The target was a lumazine-binding protein from Pseudomonas, or possibly one domain of it: MSTPKSELLKVIQRYFDALYFGRSDWFNEIFHAEARLFSSTDDEFIMLDLPLYLERITRREAPAQRNDPRVDEIISLEMPTPTTAHVRVRDLYLPQSFVDDMTLIFLGDTWKIVSKVWHYEAA

The starting binder was an antibody Fv, with heavy and light variable domains: VH: EVQLVQSGAEVKKPGESLKISCKGSGYTFTNSRIGWVRQMPGKGLEWMGDILPETLKAYYSEKFKVQVTISADKSISTAYLQWSSLKASDTAMYYCARRTVSTFIGDKYWGQGTLVTVSS VL: DIVMTQTPLSLSVTPGQPASISCRSSQSVFYFEGFYNLHWYLQKPGQSPQLLIYEASFRYEGVPDRFSGSGSGTDFTLKISRVEAEDVGVYYCMQKLKSRKTFGQGTKVEIK

Modelled complex:
């Protein structure tokens, strides 16, 4: 019998793997269709919907194709209610390191990412 | 369909003021920057600055920072480029251009241009 | 400011022949995630500029596949595999790193 936390951790692991292998189909599984993604790194406001995010994943070279090292770190994870979670992670796309803040909802017996807010810096 | 429609051509004398407009339609006006680009006769394109209508914060090229004012009126989905005192050297074509919320794509939509002629 | 230098400034091409335009920046226009904040525009005679290529190599929707962009760092190229009469105009590269836009001088393409 899986627990809510164990199911959340599976989604976060899938998130890391999708980034590393460039799998837009895996992102499509774990993101809510109405998800929004935001950043203001370098004073550049960016907003993506899911289709545009999936397109960018497809267009870029995956870290796996470059044999990049992985840093798949959960910085924090909070589950304050049965249907809401917040997860902050660190991951790499060299030469940059990313911190991603994600909000998730529990819907239809699974966790879905509804927002991602990121910032990057030199790795 | 996204459209940017600019005000008509202007013939002015040095020292006069001028405010030209760029009306946006087919999108949420406040969600993206509207920029202004100058093209002097026979010359290339020069970015002058832009404004985010949501905050009314304008950003200027250093060259144009004290020469023009960029503003917007959210209620009528319109951005403006304004001179307090025109010079003959301001004779040019002026384009507005819309940046998408996503900064990955360049300026996707352009107005038709406003020709400003300043002569005595 | 990042200076964008285009070569050549003028190009006369026999219809159906290829054309190549170079754009060099005074410093890297690397953005993030392996993308470059470098874009190509065409201004046809009497018209507003129109977007052709974004992030160095990606064709904008509706742009014919005879147009291609390449390059990295400071050196970028726009190629037209077979120039057609409708391709006449002035081509500009543009960078917009850190919200500071600069254009190249333009390359005028004409048909012989």
């Amino acid at each position: 019998m899986s627990t809510p936390k164990s199911e959340l951790l599976k989604v976060i692991q899938r998130y890391f793997d999708a980034l590393y292998f460039g799998r837009s189909d895996w992102f499509n599984e774990i993101f809510h269709a109405e998800a929004r993604l935001f950043s203001s790194t370098d004073d550049e406001f960016i907003m993506l919907d899911l289709p545009l995010y999936l397109e960018r994943i497809t267009r870029r070279e995956a870290p796996a194709q470059r044999n990049d090292p992985r840093v798949d770190e959960i910085i924090s994870l909070e589950m304050p209610t049965p249907t809401t979670a917040h997860v902050r992670v660190r991951d790499l796309y060299l030469p940059q390191s990313f911190v991603d803040d994600m909000t998730l909802i529990f819907l239809g017996d699974t966790w879905k990412i509804v927002s991602k807010v990121w910032h990057y810096e030199a790795a | 369909e996204v459209q940017l429609v600019q005000s008509g051509a202007e013939v002015k004398k040095p020292g006069e003021s001028l405010k030209i407009s760029c009306k946006g339609s087919g999108y949420t006006f406040t969600n993206s920057r509207i920029g202004w680009v100058r093209q002097m006769p026979g010359k290339g394109l020069e970015w002058m600055g832009d404004i985010l209508p949501e905050t009314l914060k304008a950003y200027y090229s250093e060259k144009f920072k004290v020469q023009v004012t960029i503003s917007a009126d959210k209620s009528i989905s319109t951005a403006y480029l304004q001179w307090s005192s025109l010079k003959a050297s301001d004779t040019a074509m002026y384009y507005c251009a819309r940046r998408t919320v996503s900064t990955f794509i360049g300026d996707k939509y352009w107005g038709q241009g406003t020709l400003v002629t300043v002569s005595s | 400011d990042i200076v964008m230098t285009q070569t050549p400034l003028s190009l006369s091409v026999t219809p159906g022949q290829p054309a190549s335009i170079s754009c060099r920046s005074s410093q890297s226009v690397f953005y993030f995630e392996g993308f470059y904040n470098l874009h190509w525009y065409l201004q046809k005679p009497g018209q507003s500029p129109q977007l052709l290529i974004y992030e160095a190599s990606f064709r904008y929707e509706g742009v014919p596949d005879r147009f291609s962009g390449s390059g990295s760092g400071t050196d970028f190229t726009l190629k037209i595999s077979r120039v057609e009469a409708e391709d006449v105009g002035v081509y500009y590269c543009m960078q917009k790193l850190k919200s500071r836009k600069t254009f190249g001088q333009g390359t005028k393409v004409e048909i012989k």

Residues are numbered sequentially along each chain. All structures and outcomes described here were predicted by computation, and none was measured.

The site on the target had three parts. An acidic loop, D42 to E44, ran into the hydrophobic stretch F45 to L48. A helix and its adjoining loop presented R56, R59 and R60. A further patch included Y93, P95, Q96, F98 and Y120. In the starting design, which served as the first lead, heavy CDR-H3 lay along the hydrophobic stretch, while the light chain met the arginines, the patch around F98, and E44.

## Heavy T103->N

Heavy T103, in CDR-H3, rested against target I46. Where T103->N was made, predicted affinity was preserved, and the lead stayed unchanged. The asparagine touched target F45 and I46 and hydrogen-bonded to E44 and the F45 backbone, but heavy F104 lost contact with I46. The gains and the loss may have cancelled.

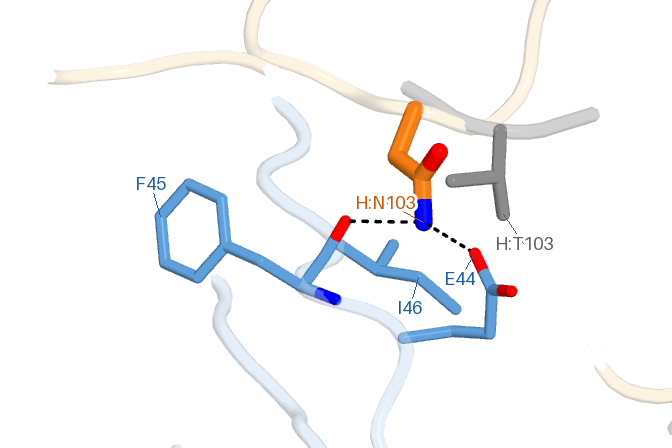
Heavy T103->N beside target E44, F45 and I46, with the old side chain gray, the new one orange and target residues blue. Throughout, dashed lines are the polar contacts of just the one model drawn; some don't hold up in repeat predictions, and the text doesn't count them.

## Light E55->D

Light E55, in CDR-L2, formed salt bridges with target R56 and R59. As modelled, E55->D was a loss for binding. The mutant could not be placed reliably on the target, so its contacts are unknown. Aspartate keeps the charge but is one methylene shorter, which suggests that reach mattered.

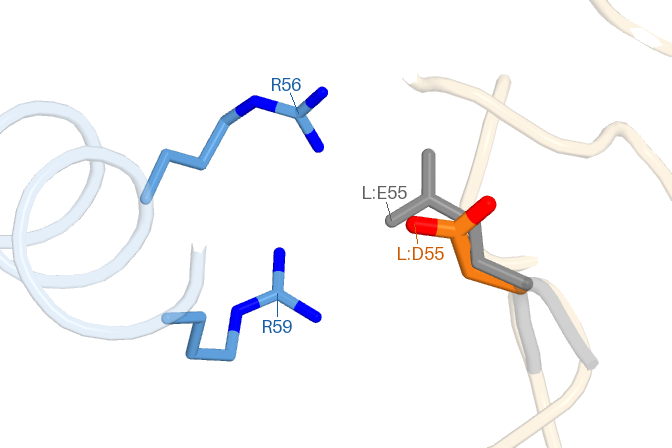
Light E55->D laid onto the earlier design's pose, with target R56 and R59.

## Heavy R33->Y

Heavy R33, in CDR-H1, only grazed target D43. The binder bearing R33->Y was predicted to outperform the current lead by a wide margin, and it became the new lead.

The tyrosine hydrogen-bonded to the backbone of target F45. Elsewhere, heavy L52 gained contact with F45, heavy Y59 met target D43, and light Y31 bonded to target E44. Light S99 gave up its bonds to E44, and light E33 left target F98. Although arginine matched the acidic loop in charge, a rigid ring with a well-placed hydroxyl probably seated the loop better.

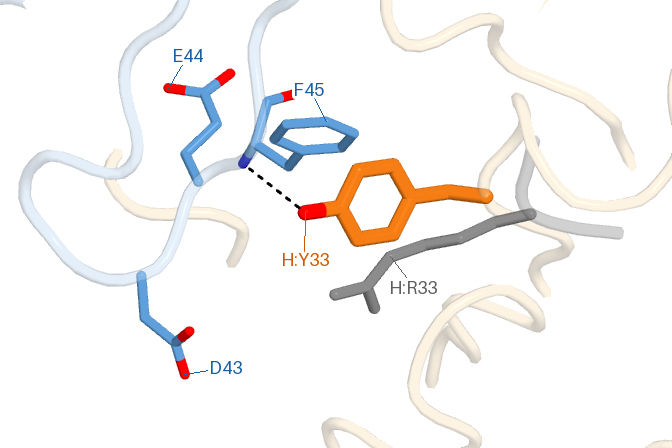
Heavy R33->Y with target D43, E44 and F45.

## Heavy Y59->E

Heavy Y59, in CDR-H2, lay against target D43 and hydrogen-bonded to it. With Y59->E, predicted binding weakened sharply. The glutamate found no stable partner, and light Y31 and K98 lost their packing against target E44 and D42. New contacts from heavy N31 and T103 did not compensate. Removing the ring and placing a negative charge beside an acidic loop were both likely costs.

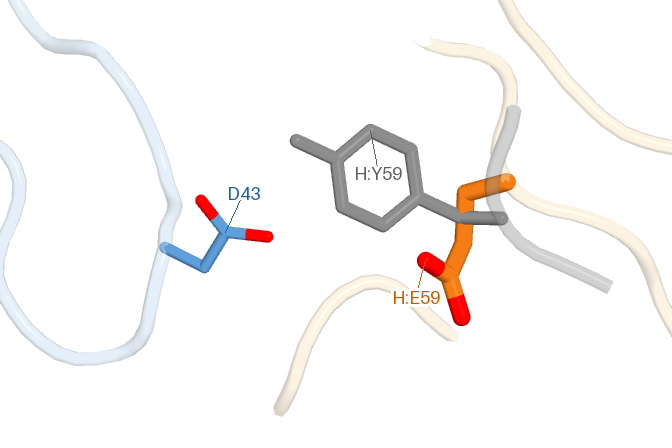
Heavy Y59->E with target D43.

## Heavy Y33->F + light E33->D

This mutant altered heavy Y33, which bonded to the target F45 backbone, and light E33 in CDR-L1. The glutamate formed salt bridges with target R56 and R60, leaned on R60 and Y93, and made a backbone hydrogen bond to Y93. Of the two designs, the current lead and the double mutant, the better predicted binder was the lead.

Heavy F33 touched target F45 without the hydrogen bond, and light D33 kept only the R56 bridge. Heavy Y59 and light Y31 each lost a hydrogen bond, while light K98 gained a bridge to target D42. The missing hydroxyl, the shorter acid or both could explain the decline.

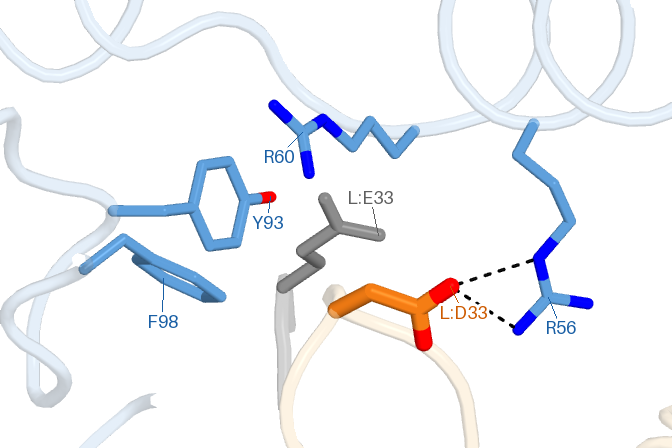
Light E33->D with target R56, R60, Y93 and F98.

## Heavy L52->Y

Heavy L52, in CDR-H2, sat against target F45. Where L52->Y was made, computed affinity was essentially unchanged, and leucine was retained. Tyrosine made the same contact and added no other, so either an aliphatic or an aromatic surface seemed adequate.

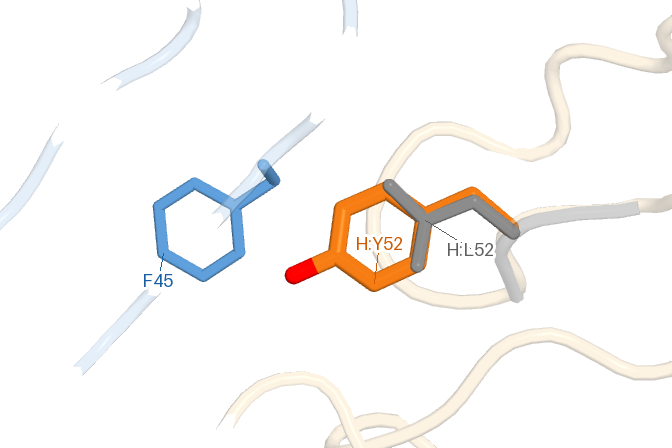
Heavy L52->Y with target F45.

## Light K96->N

Light K96, in CDR-L3, made only glancing contact with target E44. Judged by the prediction, K96->N was a loss for binding. The asparagine had no lasting contact with the target. On the heavy chain, N31 gained target M47 and T103 gained E44, while F104 lost I46. These shifts do not clearly explain the result, though the lysine's charge may have attracted the acidic loop from a distance.

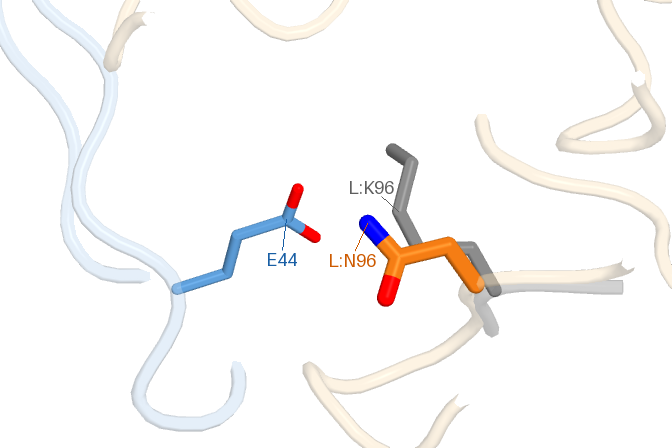
Light K96->N with target E44.

## Heavy S102->T + light E33->Q

Heavy S102, in CDR-H3, brushed target M47, L48 and L52, while light E33 bridged target R56 and R60 and engaged Y93. The binder bearing S102->T + E33->Q underperformed the current lead in the prediction.

The threonine settled against target L52. The glutamine hydrogen-bonded to target R56, touched R60 and F98, and made a backbone bond to Q96, which light Y31 no longer did. Losing both salt bridges was a plausible cost, but this pair alone could not assign the blame.

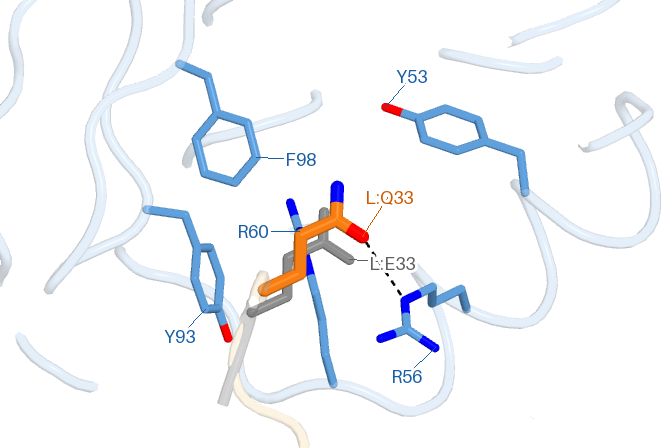
Light E33->Q with target Y53, R56, R60, Y93 and F98.

## Light F35->L

Light F35, in CDR-L1, lay across target R56, R59 and R60. With F35->L, modelled binding weakened greatly. Leucine scarcely reached R56, and light E55 lost its bridge to that arginine, although light Y54 gained packing against R59. A flat aromatic face suits arginine through stacking and cation-pi attraction, which a smaller, branched side chain probably could not replace.

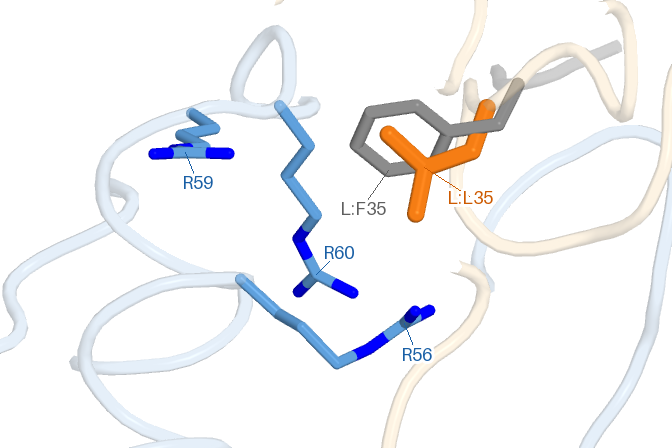
Light F35->L with target R56, R59 and R60.

## Light S99->M

Light S99, in CDR-L3, had only marginal contact with target D43 and E44 in the current lead. Between that lead and the S99->M mutant, the better predicted binder was the mutant, which was carried forward. Methionine packed against E44, and no other contacts changed. Its longer, flexible side chain probably filled space that serine had left open.

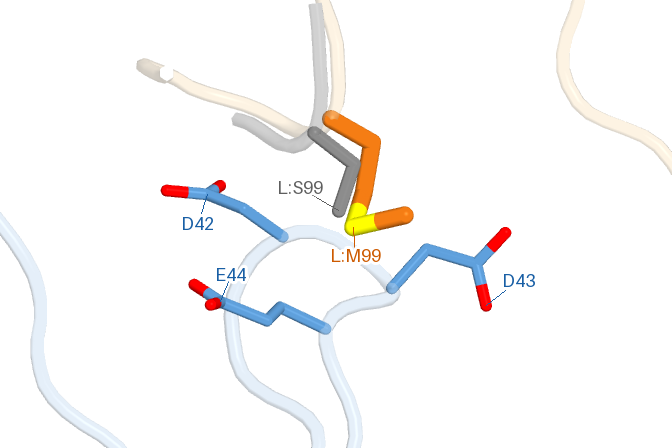
Light S99->M with target D42, D43 and E44.

## Heavy S102->T

Heavy S102, still skimming target M47, L48 and L52, was now mutated alone. Where S102->T was made, predicted affinity held steady, and the lead kept its serine. Threonine rested on target M47 without evident benefit. This pointed to light E33->Q as the likely liability in the earlier pair, although the lead had since acquired light M99.

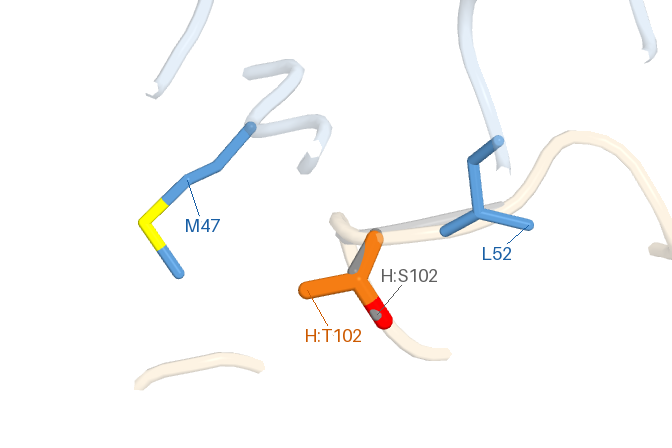
Heavy S102->T with target M47 and L52.

## Heavy Y33->L + light Y54->K

Heavy Y33 hydrogen-bonded to the target F45 backbone, and light Y54, a framework residue, did so to target R59. As computed, Y33->L + Y54->K was a severe loss for binding. No trustworthy bound structure emerged. Leucine lacks the bonding hydroxyl and lysine might repel the arginines, but the two effects could not be separated.

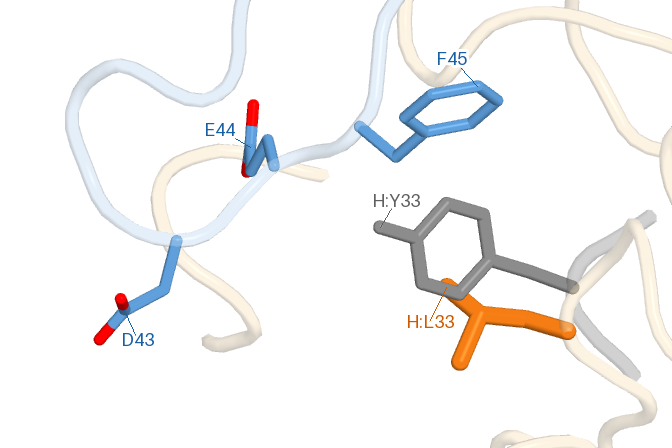
Heavy Y33->L with target D43, E44 and F45.

## Heavy Y33->S + light E33->Q

In the lead, heavy Y33 held the target F45 backbone, and light E33 held target R56, R60 and Y93. The binder bearing Y33->S + E33->Q was predicted to fall far short of the current lead.

The serine made no persistent contact, and the glutamine touched only target F98. Heavy L52 parted from target F45, light Y31 lost its bond to E44, and light F35 left R59. New contacts from heavy R99 and light M99 did not make up the difference. The mutant probably loosened two parts of the interface at once.

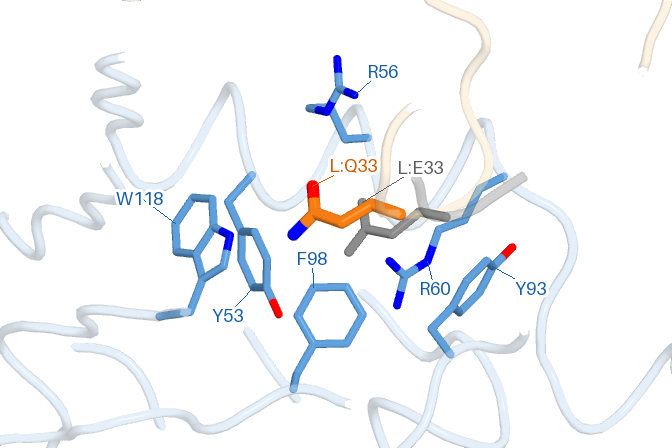
Light E33->Q with target Y53, R56, R60, Y93, F98 and W118.

## Heavy K108->D + light F30->Y

Heavy K108, in CDR-H3, had no regular contact with the target, and light F30, in CDR-L1, rested on target P95. With K108->D + F30->Y, predicted binding improved, and both mutations were kept.

The aspartate likewise stayed clear of the target, and the tyrosine preserved the P95 contact. Heavy S102 gained a hydrogen bond to the target M47 backbone, while heavy Y59 lost one to the D43 side chain. The contacts offer no clear explanation. A change in net charge or loop shape may have helped, but neither mutation can be credited alone.

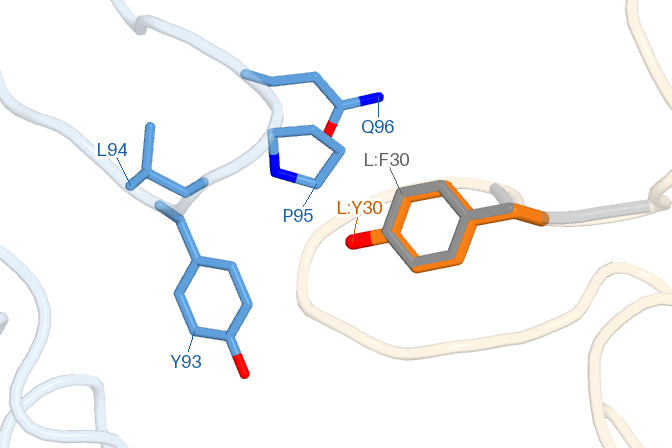
Light F30->Y with target Y93, L94, P95 and Q96.

## The resulting design and the target's preferences

The best design combined heavy R33->Y + heavy K108->D + light F30->Y + light S99->M. It was predicted to bind far better than the start, with a confidently modelled interface.

Its sequence was: VH: EVQLVQSGAEVKKPGESLKISCKGSGYTFTNSYIGWVRQMPGKGLEWMGDILPETLKAYYSEKFKVQVTISADKSISTAYLQWSSLKASDTAMYYCARRTVSTFIGDDYWGQGTLVTVSS VL: DIVMTQTPLSLSVTPGQPASISCRSSQSVYYFEGFYNLHWYLQKPGQSPQLLIYEASFRYEGVPDRFSGSGSGTDFTLKISRVEAEDVGVYYCMQKLKMRKTFGQGTKVEIK

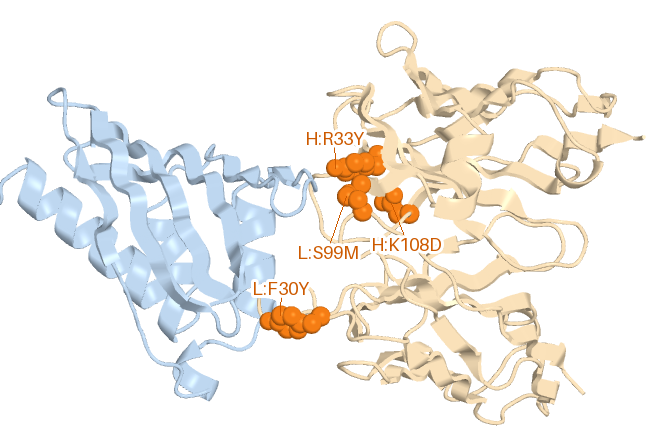
The whole final complex, with the target pale blue, the binder pale orange and side chains that differ from the start as orange spheres.

At the target's acidic loop and F45, the predictions favored tyrosines at heavy 33 and 59, where they could form hydrogen bonds. They also preferred methionine to serine at light 99, and lysine to asparagine at light 96. Heavy K57 and R99 supplied salt bridges to target D43 and E44, though neither was varied.

At the target's arginines, they favored an aromatic ring at light 35 and the reach of glutamate at light 55. Glutamate was probably preferred at light 33 too, although it was changed only in pairs. Heavy V101 and F104 and light F32 covered hydrophobic surface but went untested. Heavy 52, 102 and 103 each tolerated the one alternative tried.

The predictions argued against placing an acid at heavy 59, shortening or neutralizing the glutamates facing the arginines, and trading the light F35 ring for leucine. Every paired mutant that removed heavy Y33 also fared worse. Overall, they favored a binder that met each charged patch with opposite charges of sufficient reach, supported by aromatic side chains.